# Mutations in a minibinder against Streptomyces glyoxalase

The binder lays two helices over a surface of Streptomyces glyoxalase formed by the enzyme's C-terminal helix and tail and by nearby strands and loops. All structures and binding outcomes here are computed, and none comes from an experiment.

Target: MDESFGQPVGAAFQMAYFLPDVEAGMKWWTANFGVGPWFVIDRIGDTGVTYRGKPANAEFRIAMAYSGHLNIELIQTLDDGPSIYKEARERRGYGFHHVAKAVPNLQEAVATCRAHGFVVLHHSPTPGGGQVYILDGGDDGPGMIELVEDVPATRKVFTAVRRASMGWDGSNPRRDFAEILAVLETVD

Starting binder: GKEERKRLKKELREVLKEYRKVKKEFEKGGDTDPEIEREIRRLSGELFQVAMQLMRVINEEEEQEQQ

A model of the two together, with the target as the first chain:
Amino acid sequence: MDESFGQPVGAAFQMAYFLPDVEAGMKWWTANFGVGPWFVIDRIGDTGVTYRGKPANAEFRIAMAYSGHLNIELIQTLDDGPSIYKEARERRGYGFHHVAKAVPNLQEAVATCRAHGFVVLHHSPTPGGGQVYILDGGDDGPGMIELVEDVPATRKVFTAVRRASMGWDGSNPRRDFAEILAVLETVD
Amino acid sequence: GKEERKRLKKELREVLKEYRKVKKEFEKGGDTDPEIEREIRRLSGELFQVAMQLMRVINEEEEQEQQ
Repeated sequence: MDESFGQPVGAAFQMAYFLPDVEAGMKWWTANFGVGPWFVIDRIGDTGVTYRGKPANAEFRIAMAYSGHLNIELIQTLDDGPSIYKEARERRGYGFHHVAKAVPNLQEAVATCRAHGFVVLHHSPTPGGGQVYILDGGDDGPGMIELVEDVPATRKVFTAVRRASMGWDGSNPRRDFAEILAVLETVD
Repeated sequence: GKEERKRLKKELREVLKEYRKVKKEFEKGGDTDPEIEREIRRLSGELFQVAMQLMRVINEEEEQEQQ
């Protein structure tokens, strides 16, 4: 299987949901769509996040899985620290939060989004590799946009999550995201 | 550079090996030993830190190769 995010570079490849309970979210997707296995980060924070131009250390639980070629990301806040998800709770509530695309030139993509009226709210390194920007286009759109840098390490991580979903038999439905990081041993 | 990447890959491999060993031990005990659970959390934190450093080094090397 060739390495890919599941969709062409530049196309939407991930739907991300801000939920009160990631565990319940995983069960819902598995029961209704057969999605799994799920790779979970039980608690992540203090990883160099910048929120609205300031350092932020809010903590989250994150789960990822593939539904065919579509990456599903579930996010739960674990504290009341400032973040785009705390902001989303006040503006839109729980549910769909953002769509992601992988881009070959992150700074060009950020500039293009800004030219379309988007504002950067969140910048961070990611456990999936590379750098991430999440941008807000205002209340008229369906949600925020996440820009994921298309770099070898990031592509390998998303490929590993997708590969685990292919032909999944339902066993070990909840797995540790740390196991995906093993693919980084194979980067030349 | 390449020396730093090699060192980080070795470190990642070693932490992953220990993580898998400890997790297997936790599973044999029915997922209940709080001392083993604490060690799993510690090793998971080490994995994420090493992985983040390795990703940075890989990405920096690719940027230099494209110049």

Mutations are made in the template, the best binder so far, which is replaced only by a mutant predicted to bind better.

## Asparagine in place of Arg5, tryptophan in place of Phe48

Arg5 hydrogen-bonds to the backbone of target Asp188, and Phe48 rests against target Ile41, Pro127 and Leu181. Together, the mutations leave predicted affinity about the same. Asn5 finds no lasting partner, while Trp48 meets target Pro127 and Phe177, perhaps trading one hydrophobic fit for another.

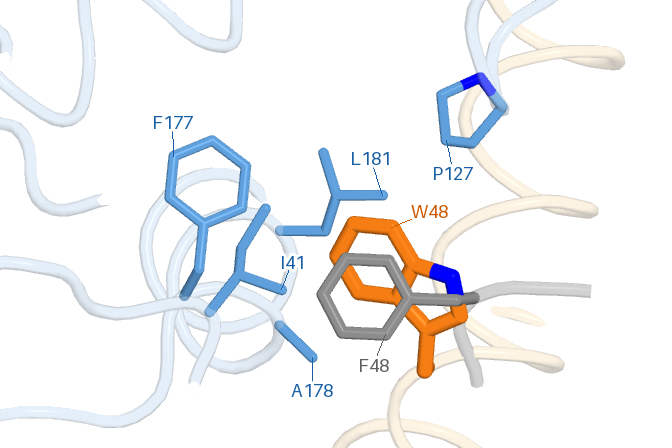
Tryptophan (orange) in place of Phe48 (gray), with target residues in blue, including Ile41, Pro127 and Phe177. Here and below, any dashes link polar atoms that lie close in one sampled model; the discussion ignores those that don't recur across predictions.

## Alanine in place of Lys17, phenylalanine in place of Arg20

Lys17 has no regular target partner, and Arg20 only grazes target Ala182. For predicted binding, the pair is highly beneficial, and this mutant becomes the template.

Ala17 stays out of contact, but Phe20 lies across target Asp176, Ala178 and Glu179. Binder Leu16 and Tyr19 also reach Ala178, and binder Lys23 gains a salt bridge to target Asp42. The ring probably helps seat the first helix, although this mutant cannot separate the two mutations.

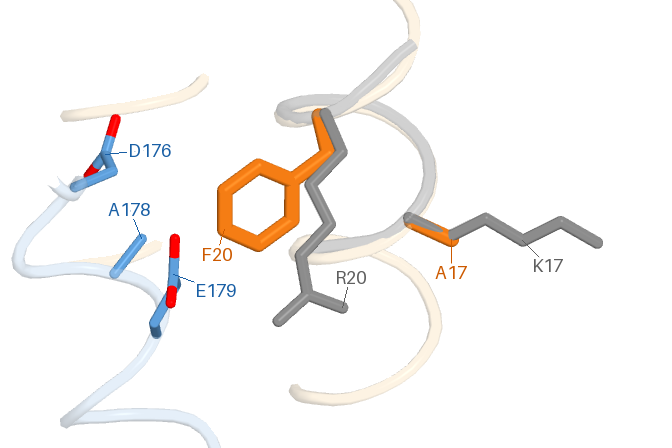
Phenylalanine in place of Arg20 and alanine in place of Lys17, with target Asp176, Ala178 and Glu179 and the old binder overlaid on the new pose.

## Leucine in place of Tyr19, glutamate in place of Ala51

Tyr19 hydrogen-bonds to target Asp176 and touches Ala178, while Ala51 sits against target Leu181. Relative to the template, modelled affinity is sharply lowered. The mutant cannot be placed reliably, so its contacts are unknown. Losing the hydrogen bond or forcing a charge against leucine could each be responsible.

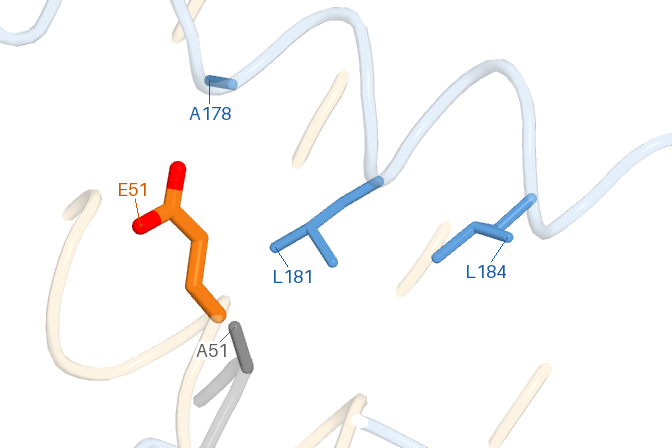
Glutamate in place of Ala51, with target Ala178, Leu181 and Leu184.

## Lysine in place of Phe20

Phe20 covers target Asp176, Ala178 and Glu179. The lysine mutant is predicted to be a far looser binder than the template. Lys20 holds no contact despite the nearby acids, and binder Leu47 leaves target Leu181. With both arginine and lysine faring poorly, this site appears to reward ring packing over positive charge.

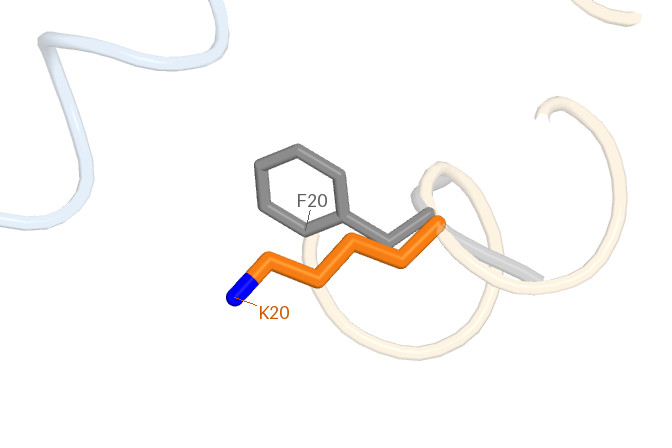
Lysine in place of Phe20, with the old binder overlaid on the new pose.

## Phenylalanine in place of Ser44

Ser44, on the second helix, just brushes target Arg43. Of template and mutant, the better predicted binder is the mutant, which becomes the template. Phe44 reaches target Ile41, and binder Met52 picks up target Gly129. The ring likely covers hydrophobic surface that serine is too short to reach.

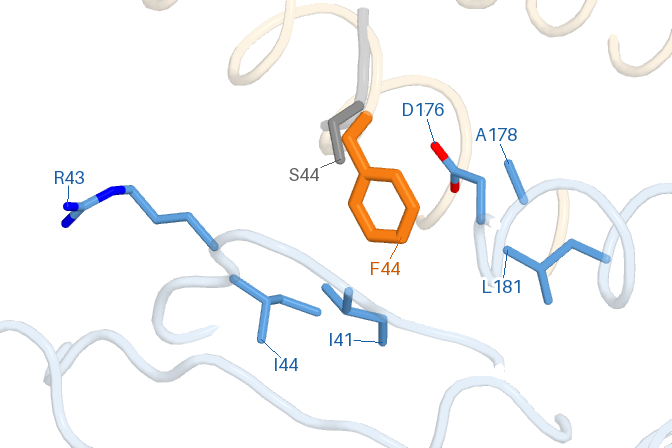
Phenylalanine in place of Ser44, with target Ile41, Arg43, Ile44 and Ala178.

## Isoleucine in place of Lys23, valine in place of Glu62

Lys23 forms salt bridges with target Asp42 and Asp176, and Glu62 pairs with target Lys156 while touching Pro152. These mutations severely compromise computed affinity. Ile23 scarcely reaches Asp176, Val62 keeps only Pro152, and binder Arg13 loses its bridge to target Glu185. Lost charge pairing is the likely cause, though neither site can be singled out.

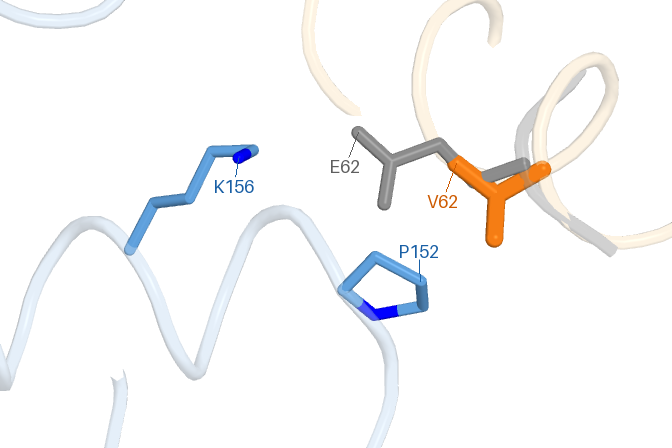
Valine in place of Glu62, with target Pro152 and Lys156.

## Tyrosine in place of Phe48

Phe48 now lies among target Ile44, Thr47, Thr126 and Pro127. For predicted binding, tyrosine is essentially inconsequential. It keeps all these contacts but Thr126, suggesting room for a hydroxyl, while binder Lys9 loses its salt bridge to target Asp188.

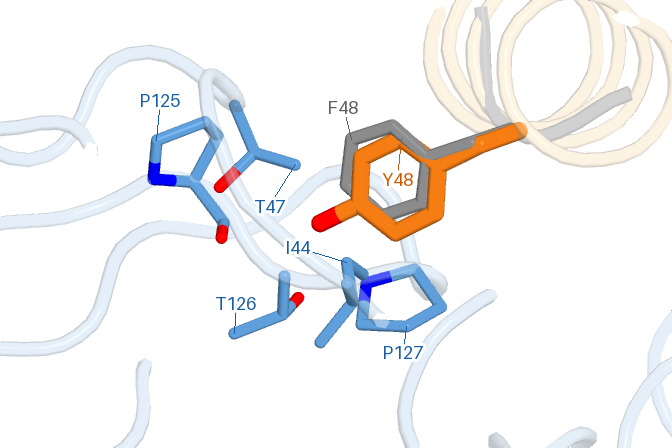
Tyrosine in place of Phe48, with target Ile44, Thr47 and Pro127.

## Glutamine in place of Arg41, tyrosine in place of Phe48

Arg41 lies against the like-charged target Arg43, and Phe48 spans the patch from target Ile44 to Pro127. Expected affinity is neither appreciably raised nor lowered. Gln41 still touches Arg43, and Tyr48 keeps target Ile44 and Thr47. Since tyrosine alone is neutral, the charge repulsion probably costs little.

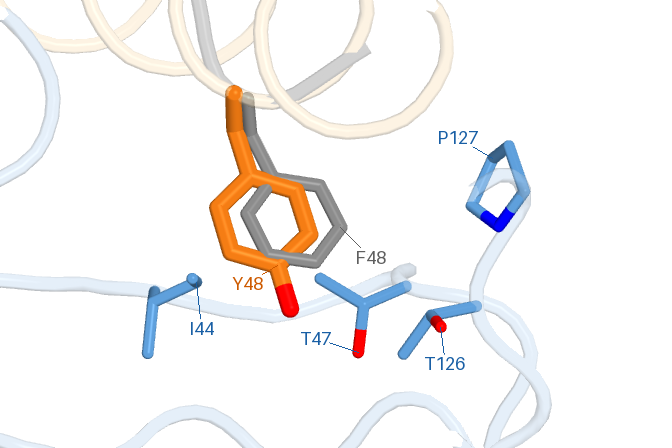
Tyrosine in place of Phe48, with target Ile44, Thr47, Thr126 and Pro127.

## Methionine in place of Leu54

Leu54 leans on target Leu184. The mutant is modelled as about as tight a binder as the template. Met54 keeps that contact and seems an adequate hydrophobic substitute, though a few contacts lapse elsewhere.

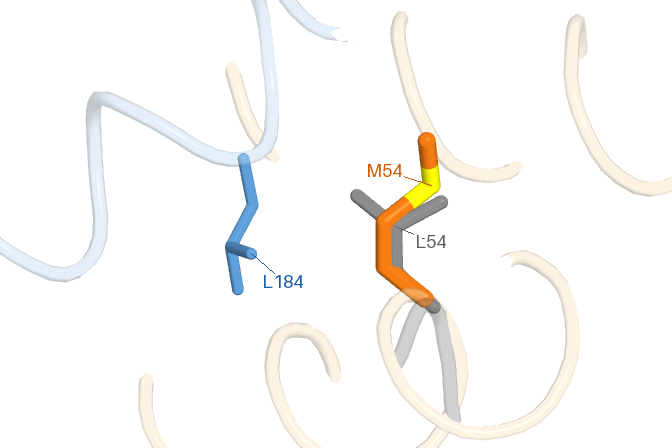
Methionine in place of Leu54, with target Leu184.

## Histidine in place of Arg13, tyrosine in place of Phe48

Arg13 forms a salt bridge with target Glu185, and Phe48 contacts target Ile44, Thr47, Thr126 and Pro127. Neither template nor mutant is clearly the better predicted binder. His13 hydrogen-bonds to Glu185, which may compensate for the bridge, and Tyr48 retains only Ile44.

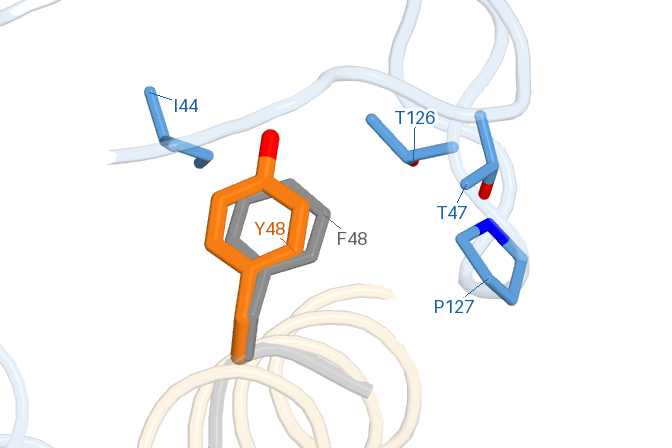
Tyrosine in place of Phe48, beside target Ile44, Thr47, Thr126 and Pro127.

## Threonine in place of Ile58

Ile58 touches target Ala153 and Val187. Introduced here, threonine gives a weaker predicted affinity. Thr58 keeps only Val187, and among other shifts binder Ala51 leaves target Leu181. A smaller, polar side chain probably covers this nonpolar spot less well.

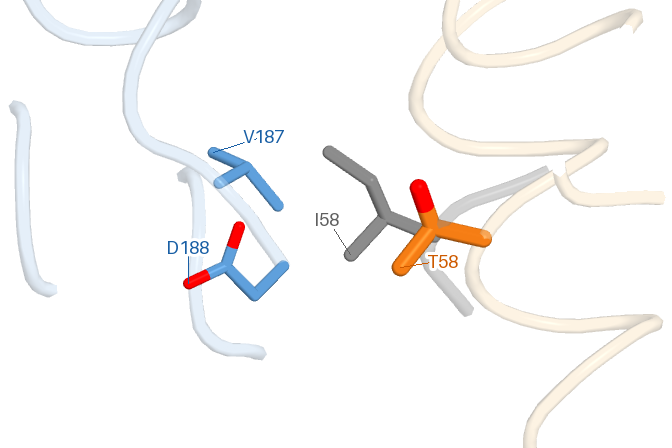
Threonine in place of Ile58, with target Val187 and Asp188 and the old binder overlaid on the new pose.

## Serine in place of Leu12, tyrosine in place of Phe44

Leu12 rests on target Leu184 and Glu185, and Phe44 on target Ile41. The pair is harmful to modelled binding. Ser12 hydrogen-bonds to Glu185 but gives up Leu184, and binder Arg13 trades its salt bridge for a backbone hydrogen bond. Tyr44 still meets Ile41. Lost leucine packing is a plausible cause, but the tyrosine may contribute.

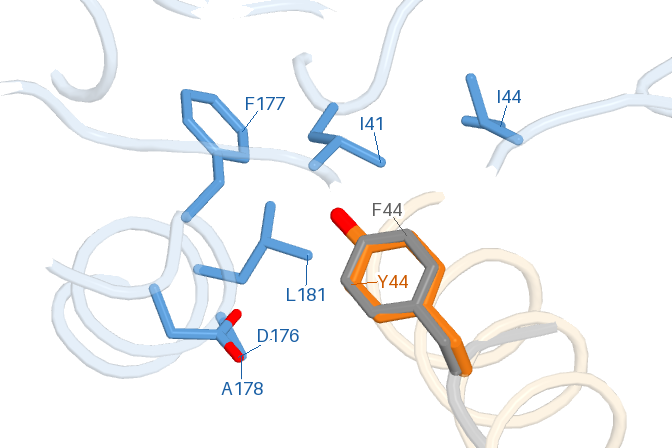
Tyrosine in place of Phe44, with target Ile41, Ile44, Ala178 and Leu181.

## Methionine in place of Phe48

Phe48 sits against target Ile44, Thr47, Thr126 and Pro127. With methionine, computed affinity stays near the template's. Met48 touches only Pro127, so the ring's wider contacts appear dispensable.

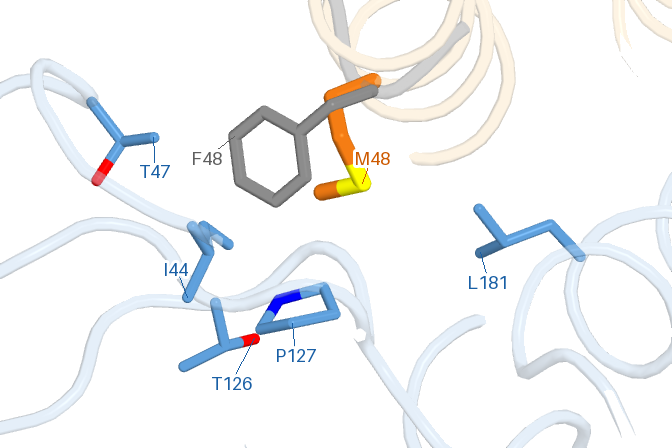
Methionine in place of Phe48, with target Ile44, Thr47, Pro127 and Leu181.

## Tyrosine in place of Phe48, alanine in place of Met55

Phe48 occupies the same patch, while Met55 contacts target Gly128, Gly129, Ala153, Val157 and Leu184. The resulting mutant is predicted to bind more tightly and becomes the template.

Tyr48 touches target Ile44, Thr47 and Pro127, and Ala55 only Gly128. Binder Phe44 gains target Ile44 and Ala178, and binder Arg56 reaches Gly129. Tyrosine alone is neutral, which points to alanine, by itself or in combination. A small side chain may let the helix settle against the target's glycines.

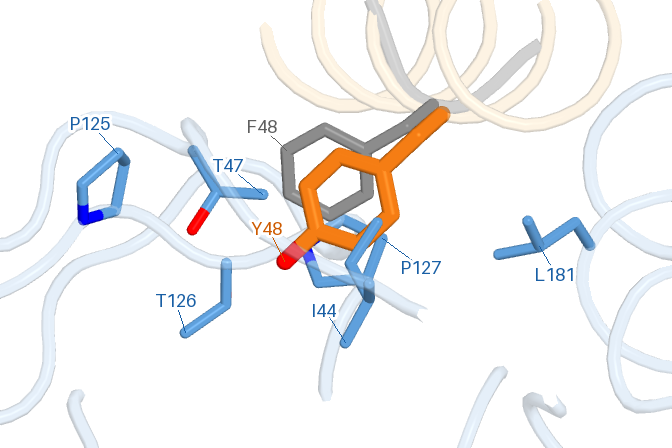
Tyrosine in place of Phe48, with target Ile44, Thr47, Pro125 and Pro127.

## Phenylalanine in place of Leu54

Leu54 still contacts target Leu184. Between template and mutant, the prediction favors neither, so leucine stays. Phe54 keeps the same partner, and its extra bulk seems to add little.

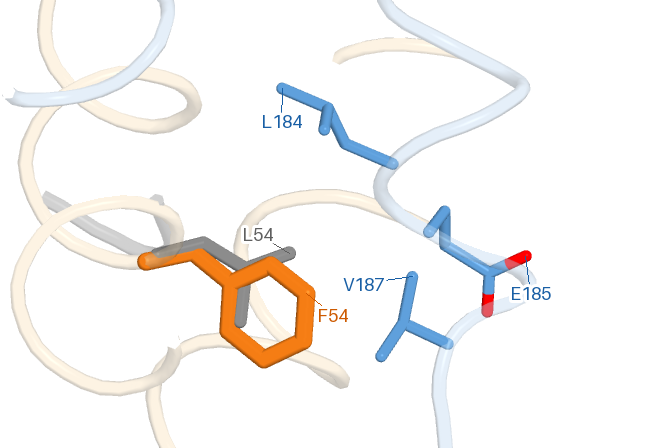
Phenylalanine in place of Leu54, with target Leu184, Glu185 and Val187.

## What the target asks of a binder

The best design carries Ala17, Phe20, Phe44, Tyr48 and Ala55. It is predicted to bind far better than the starting binder, with a confidently modelled interface.

Final binder: GKEERKRLKKELREVLAEYFKVKKEFEKGGDTDPEIEREIRRLFGELYQVAMQLARVINEEEEQEQQ

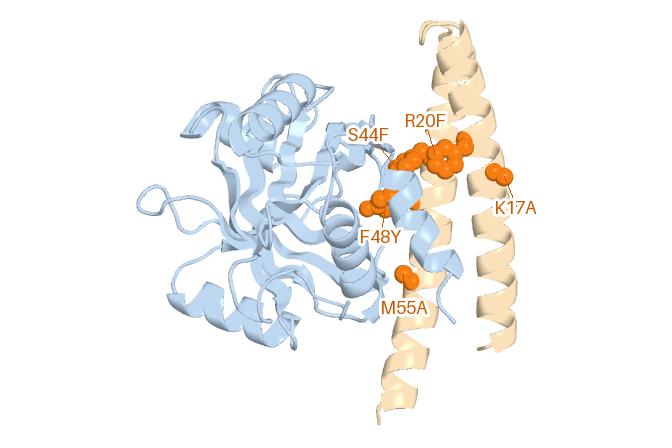
The final complex, with the target pale blue, the binder pale orange and side chains that differ from the start as orange spheres.

The predictions favor phenylalanine at binder position 20, over target Asp176 and Ala178, and at 44, against target Ile41. They favor isoleucine at 58, beside target Val187, and a small residue at 55, at least alongside Tyr48. Evidence from paired mutations also supports keeping binder Leu12, Tyr19 and Ala51 along the target's C-terminal stretch, and the salt bridges of binder Lys23 and Glu62.

Binder positions 48 and 54 accept several large, mostly nonpolar side chains, and the arginines at 5, 13 and 41 appear replaceable by neutral polar residues. The predictions argue against a positive charge at 20 or a small polar residue at 58. Less certainly, they disfavor serine at 12, a charge at 51, and aliphatic replacements at 19, 23 and 62.